Side-chain changes in a minibinder against a bacterial ubiquitin-like domain

The target was a ubiquitin-like domain-containing protein from a Gemmatimonadaceae bacterium, possibly just one domain of the full protein. The site spanned several strands and neighboring loops, with hydrophobic side chains lying among charged ones.

Target sequence: MPPFVTQLRTPAEAISLAPDGAQAITIRVQMLEAWDAVKVIAEPGTIVARVKAAALAVLAPDIPQPADVVTKLGGFEIRDESKSLAAAGVKDGSTLLLHVRRRQPLK

Starting binder sequence: HFLSSAEAAQLREDINMAMIKDEYFYILKGDLSSEEKLRRISELEIVVKNAEISDENRDMVNERLIVLREVVEEDLLEELQ

Structure prediction before any mutation:
Amino acid sequence: MPPFVTQLRTPAEAISLAPDGAQAITIRVQMLEAWDAVKVIAEPGTIVARVKAAALAVLAPDIPQPADVVTKLGGFEIRDESKSLAAAGVKDGSTLLLHVRRRQPLK
Amino acid sequence: HFLSSAEAAQLREDINMAMIKDEYFYILKGDLSSEEKLRRISELEIVVKNAEISDENRDMVNERLIVLREVVEEDLLEELQ
């Protein structure tokens, strides 16, 4: 069977930020400017910024301005990325969406 | 060698997702007005709702479309000011 074009892919291996056996949650991370997604396994006490950085390393390793990337949960920006996942309301099975902050209108 | 039923279903999903991906990126990156982008987002939402794709893929695309709409609405508001 020849390989087919895959659409949205979750990579075969999740990124783990938690020690083996830790009580961890699984988070799906997407980026507006990328098509694929990545799963991140992290303890609820892990800070949002760390999950963001790990995901960007896979989703957009060559992004020119990673400091301009916004993190959203359920359509709402997480403004303080030093918060833990738990404090930001991120739960097991949550999806985070990353996107580059836009500053210019289309025309 | 013919495709199995499972392989045919996967091919159908791959084709549907490729079509959705093409329209999505055309909206995101295309030389379109904000108003035309919003119109296309609404049409794409209907396509995604009815597409023969997995629930996981549907959810992931819908999450993208929510944020894409918000970004385009922000652009439109800036254009009006």

All structures and changes in binding described here were computed, and none was measured. The 81-residue helical binder initially met the target's Leu32 and Trp35 with its first and third helices, while its Glu70 and Asp75 formed salt bridges with target Lys72 and Arg102. Each mutant was made from, and compared with, the best design so far, called the baseline. All mutations were in the binder.

The A18H mutation, in helix 1, was predicted to be neutral. Alanine had made no steady contact, and histidine only grazed target Thr6, suggesting that this position lay at the margin of the interface. The starting design remained the baseline.

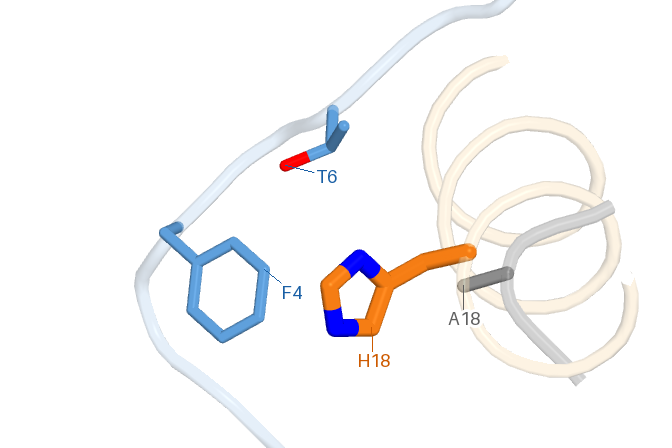
A18H near target Phe4 and Thr6, with the old side chain gray, the new one orange and target residues blue. The close-ups each come from a single predicted structure, whose polar contacts are dashed; the discussion ignores those that don't recur across predictions.

For A18S/L28I/E79Y, predicted affinity was essentially unchanged. Neither Ser18 nor Tyr79 engaged the target steadily, and Ile28 rested against target Leu32 as leucine had. The binder shifted, bringing its Leu68 and Val71 onto Leu32 in place of its Tyr24 and Val67. This apparently even exchange was not kept.

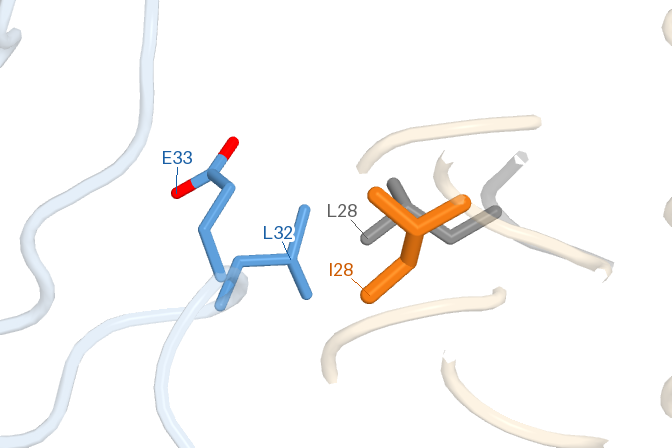
L28I with target Leu32 and Glu33.

K21R, in helix 1, gave a predicted gain and became the baseline. Both lysine and arginine lay against target Trp35. Elsewhere, binder Arg64 picked up target Gln30, while binder Met60 lost target Ala37. Arginine's flat guanidinium group can pair well with an aromatic ring, although the contacts alone did not explain the gain.

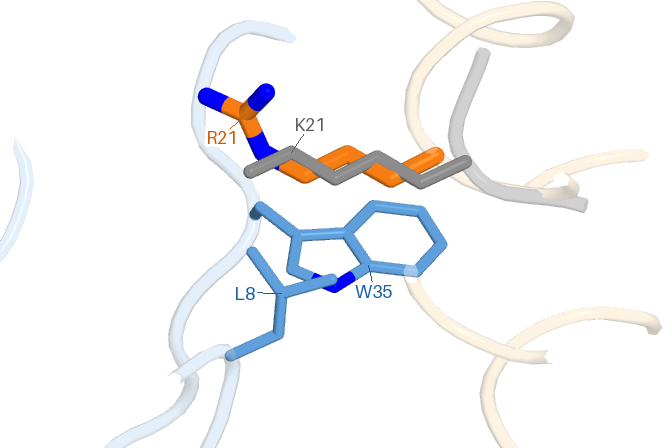
K21R with target Leu8 and Trp35.

The predicted effect of E70Q, in helix 3, was positive. Glutamate's salt bridge with target Lys72 gave way to a hydrogen bond, and glutamine also nestled against target Gly75 and bonded to its backbone. An amide can donate as well as accept hydrogen bonds, which may have suited this spot. Binder Glu56 also gained a salt bridge with target Lys39. The mutation was carried forward.

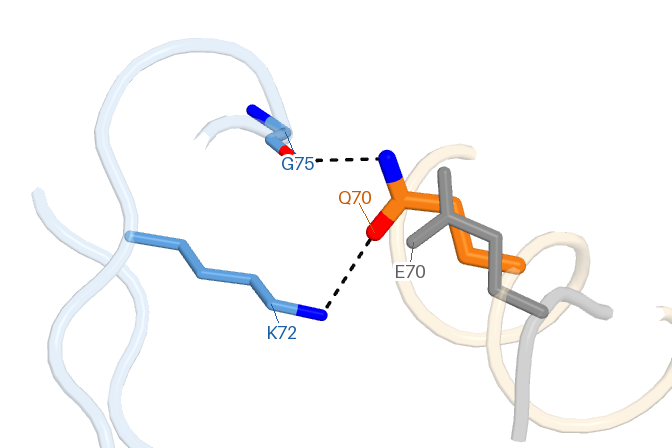
E70Q with target Lys72 and Gly75.

D14N left predicted affinity about where it was. In the baseline, this helix 1 aspartate formed a salt bridge with target Arg9, whereas the uncharged asparagine only brushed target Val5, Thr6 and Leu8. Binder Glu56 lost its bridge to target Lys39 too, so these ion pairs seemed to contribute little. Asp14 was retained.

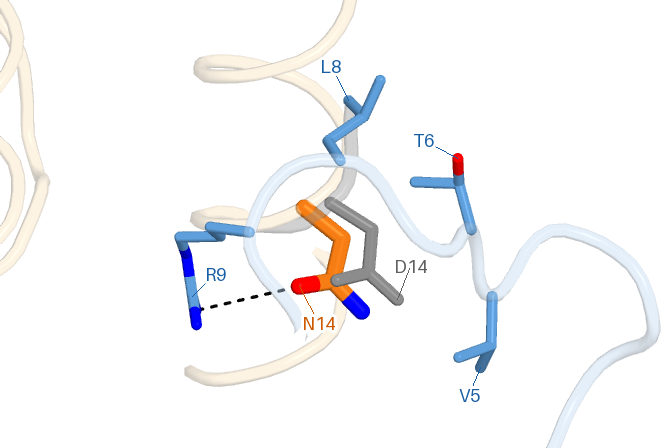
D14N with target Val5, Thr6, Leu8 and Arg9.

The helix 3 mutant E63S/R64K/V67L was predicted to stabilize the complex. Ser63 hydrogen-bonded to target Arg28, where glutamate had leaned on target Thr95. Lys64 kept arginine's bonds to the backbone of target Met31 and Ala34, but not those to Trp35 and Asp36. Leu67, like valine, covered target Leu32, Leu97 and His99, though it no longer touched Lys72. As the binder resettled, its Asp59 paired with Arg28 and its Leu68 reached Leu32. No single mutation could be credited, and all three entered the baseline.

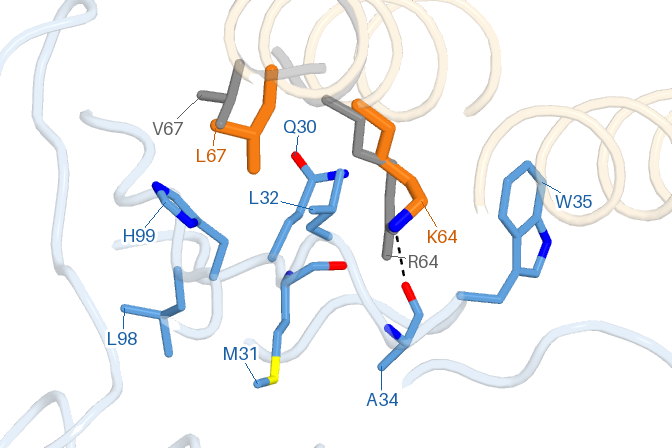
R64K and V67L with target Gln30, Met31, Leu32, Ala34, Trp35, Leu98 and His99.

K64Y/Q70R/E74D produced a large predicted loss and was discarded. The binder could not be placed reliably, so its new contacts were unknown. Tyrosine may have been unable to replace Lys64 in bonding to the target backbone, Arg70 may have repelled target Lys72, and Asp74 may have been too short to reach that lysine as glutamate had. These possibilities could not be separated.

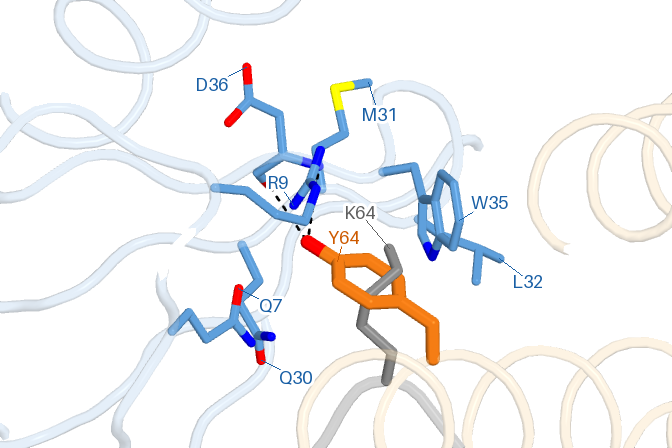
K64Y with target Gln7, Arg9, Gln30, Met31, Leu32, Trp35 and Asp36.

With L67F, predicted affinity decreased. The phenyl ring kept target Leu97 but left Leu32 and His99 for Gln30 and Thr95. The binder moved, and its Asp59 and Met60 lost hold of target Arg28. A rigid ring was probably a poor match for the space leucine had occupied, and leucine was kept.

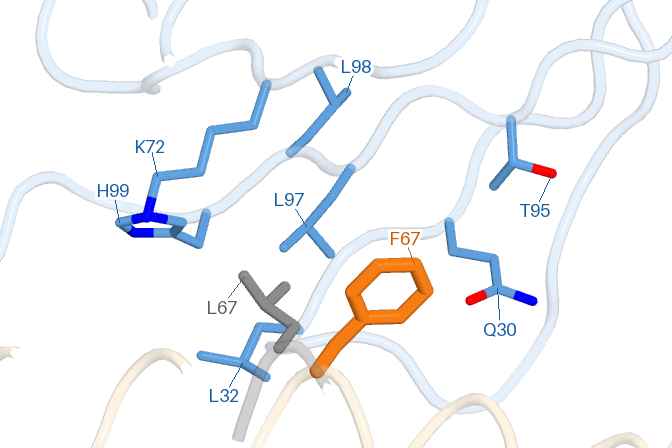
L67F with target Gln30, Leu32, Lys72, Thr95, Leu97, Leu98 and His99.

F25M, in helix 1, was predicted to be deleterious. Phenylalanine had stretched across target Glu33, Ala34 and Trp35, but methionine reached only the tryptophan. A broad aromatic face evidently covered this loop better than a narrow, flexible chain, and Phe25 stayed.

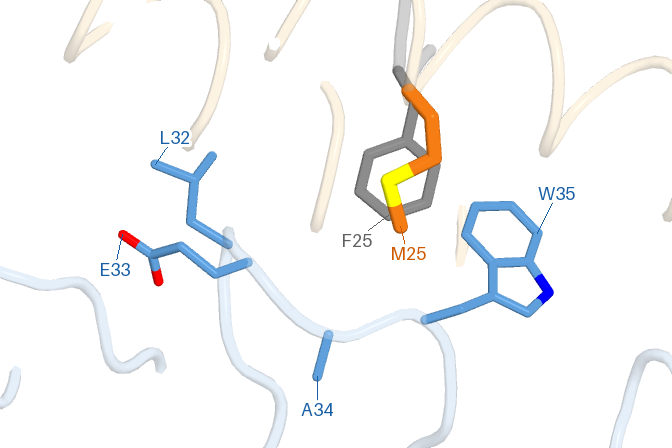
F25M with target Leu32, Glu33, Ala34 and Trp35.

For V61I/S63T/E74P, all in helix 3, the predicted effect was negative. Ile61 touched target Trp35 as valine had. Thr63 lay against target Gln30 and Leu97 without serine's hydrogen bond to Arg28, and Pro74 gave up the salt bridge with target Lys72. Proline also tends to disrupt helices. Any of these changes could have contributed, and none was adopted.

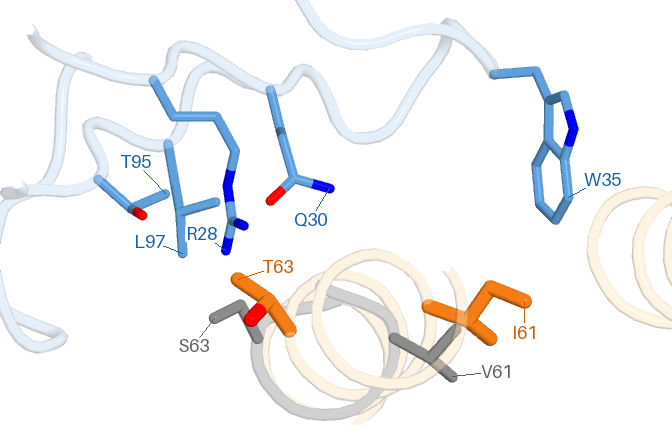
S63T and V61I with target Arg28, Gln30, Trp35, Thr95 and Leu97.

The mutant D14I/L67M/V71W was predicted to destabilize the complex and was set aside. Ile14 made only a glancing contact with target Val5, and Met67 exchanged target His99 for Met31. Trp71 kept valine's partners, target Leu32, His99 and Arg102, and added a hydrogen bond from its backbone to Arg102. However, the binder shifted, and its Gln70 no longer lay against target Lys72. Extra bulk may have disturbed the fit, though its effect was not isolated.

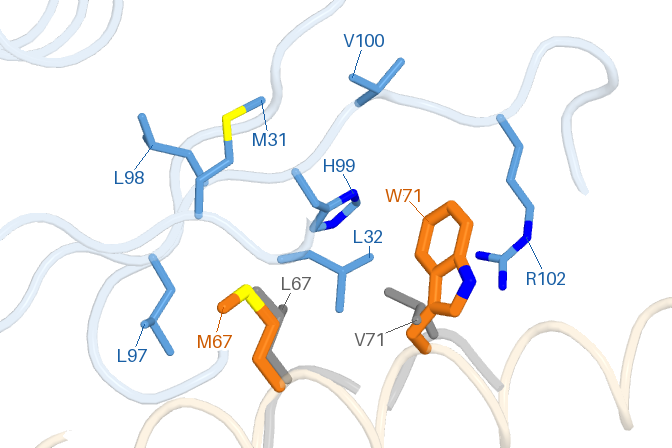
L67M and V71W with target Met31, Leu32, Leu97, Leu98, His99, Val100 and Arg102.

Predicted affinity fell sharply with R21L/E56V/L68V. Leu21 touched target Phe4 and Trp35, where arginine had touched Leu8 and Trp35. In helix 3, Val56 lost the salt bridge to target Lys39, while Val68 still met target Leu32. The repositioned binder also lost the contacts of its Asp59 and Met60 with target Arg28. This mutant alone could not show which mutation mattered, and the baseline stood.

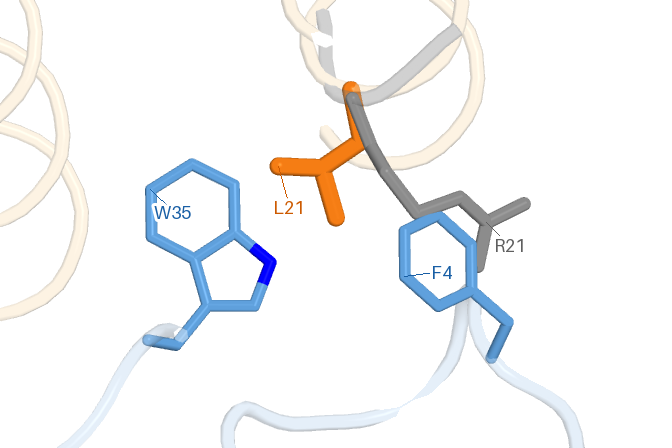
R21L with target Phe4 and Trp35, the old binder superimposed on the new pose.

L67Y brought a predicted loss and was not kept. Tyrosine behaved like phenylalanine, lying against target Gln30, Thr95 and Leu97 rather than Leu32 and His99, and binder Asp59 and Met60 again let go of target Arg28. The agreement suggested that the ring, with or without a hydroxyl, was the difficulty.

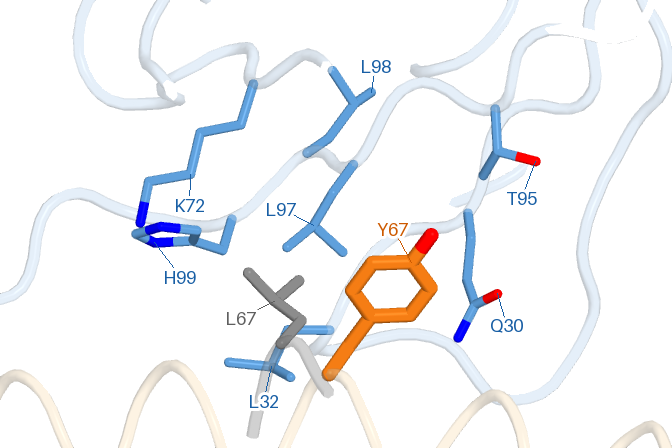
L67Y with target Gln30, Leu32, Lys72, Thr95, Leu97, Leu98 and His99.

M17I, in helix 1, was predicted to make little difference. Isoleucine preserved methionine's contact with target Trp35 and added Leu8, which binder Met60 now also reached. Either hydrophobic side chain seemed adequate, and the extra contacts brought no clear benefit. Met17 remained.

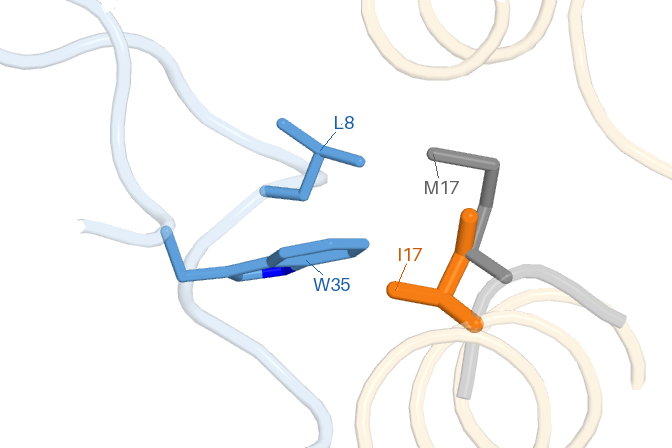
M17I with target Leu8 and Trp35.

On its own, R21L was predicted to be strongly deleterious and was rejected. Leucine touched target Leu8 and Trp35 just as arginine had, but binder Met17 and Tyr24 came away from Trp35, and binder Met60 from target Arg28. The shorter, branched side chain may have unsettled the packing around the tryptophan. This mutation could therefore have accounted for the predicted loss in R21L/E56V/L68V.

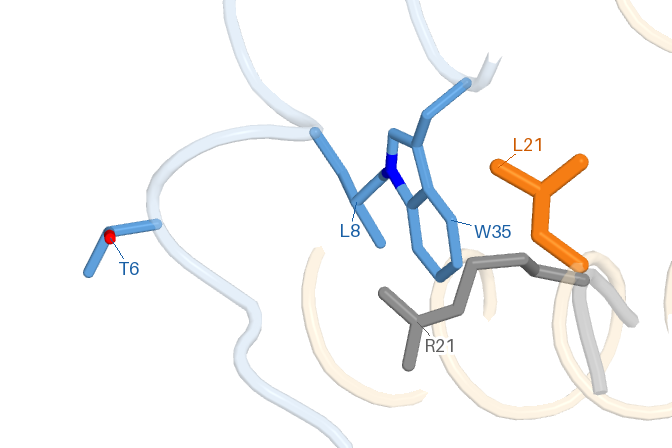
R21L with target Thr6, Leu8 and Trp35.

V71A, in helix 3, decreased predicted affinity. Alanine still touched target Arg102 but fell short of Leu32 and His99, and the neighboring binder Gln70 lost its bond to the backbone of target Gly75. Valine's methyl groups probably filled space that alanine left empty, and valine was retained.

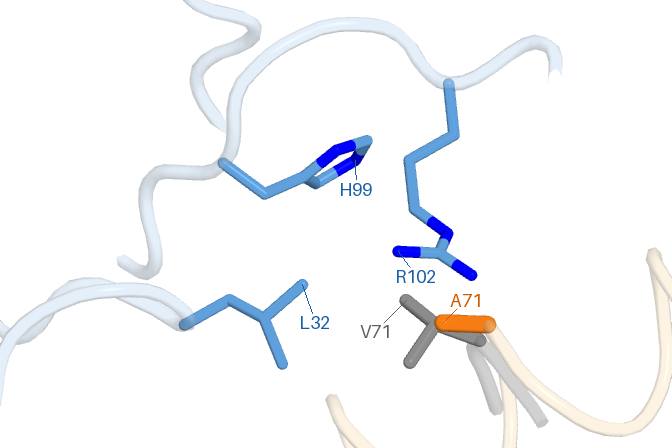
V71A with target Leu32, His99 and Arg102.

The predicted effect of R21M was neutral, leaving the baseline unchanged. Methionine stayed against target Trp35, although it missed Leu8. Since it roughly matched arginine where leucine had not, a long side chain without an early branch seemed more important than positive charge. That did not explain arginine's advantage over lysine, which is also long.

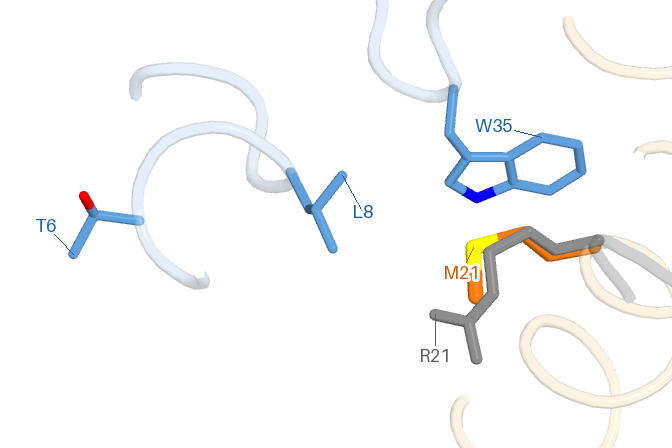
R21M with target Thr6, Leu8 and Trp35.

The best design overall carried K21R/E63S/R64K/V67L/E70Q. It showed a large predicted gain over the starting binder, and its interface was modelled with confidence.

Final binder sequence: HFLSSAEAAQLREDINMAMIRDEYFYILKGDLSSEEKLRRISELEIVVKNAEISDENRDMVNSKLILLRQVVEEDLLEELQ

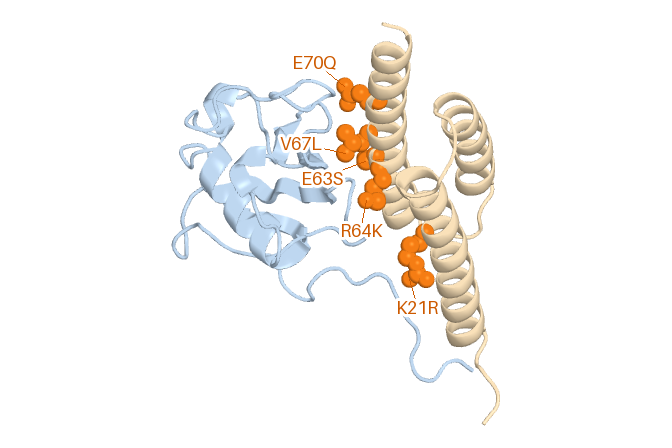
The final complex, with the target pale blue, the binder pale orange and side chains that differ from the start as orange spheres.

Taken together, the predictions favored a binder that closely surrounded the target's loop from Leu32 to Trp35. On helix 1, that meant arginine or methionine at position 21, the broad ring of Phe25, and either methionine or isoleucine at 17. On helix 3, they favored the moderately sized aliphatic side chains of Leu67 and Val71 over target Leu32 and His99, with Leu67 also covering Leu97.

Around this core, the favored design placed the amide of Gln70 beside target Lys72 and Gly75. It also used Lys64 to bond to the backbone of target Met31 and Ala34, Ser63 and Asp59 to hold target Arg28, and Glu74 to pair with Lys72, although the individual worth of these residues was not established. Binder positions 14 and 18 tolerated the polar replacements tried.

The predictions disfavored leucine at binder position 21, methionine at 25, aromatic rings at 67 and alanine at 71. Tyr64, Arg70, Trp71 and Pro74 appeared only in unfavorable combinations, and so warranted caution without being individually ruled out.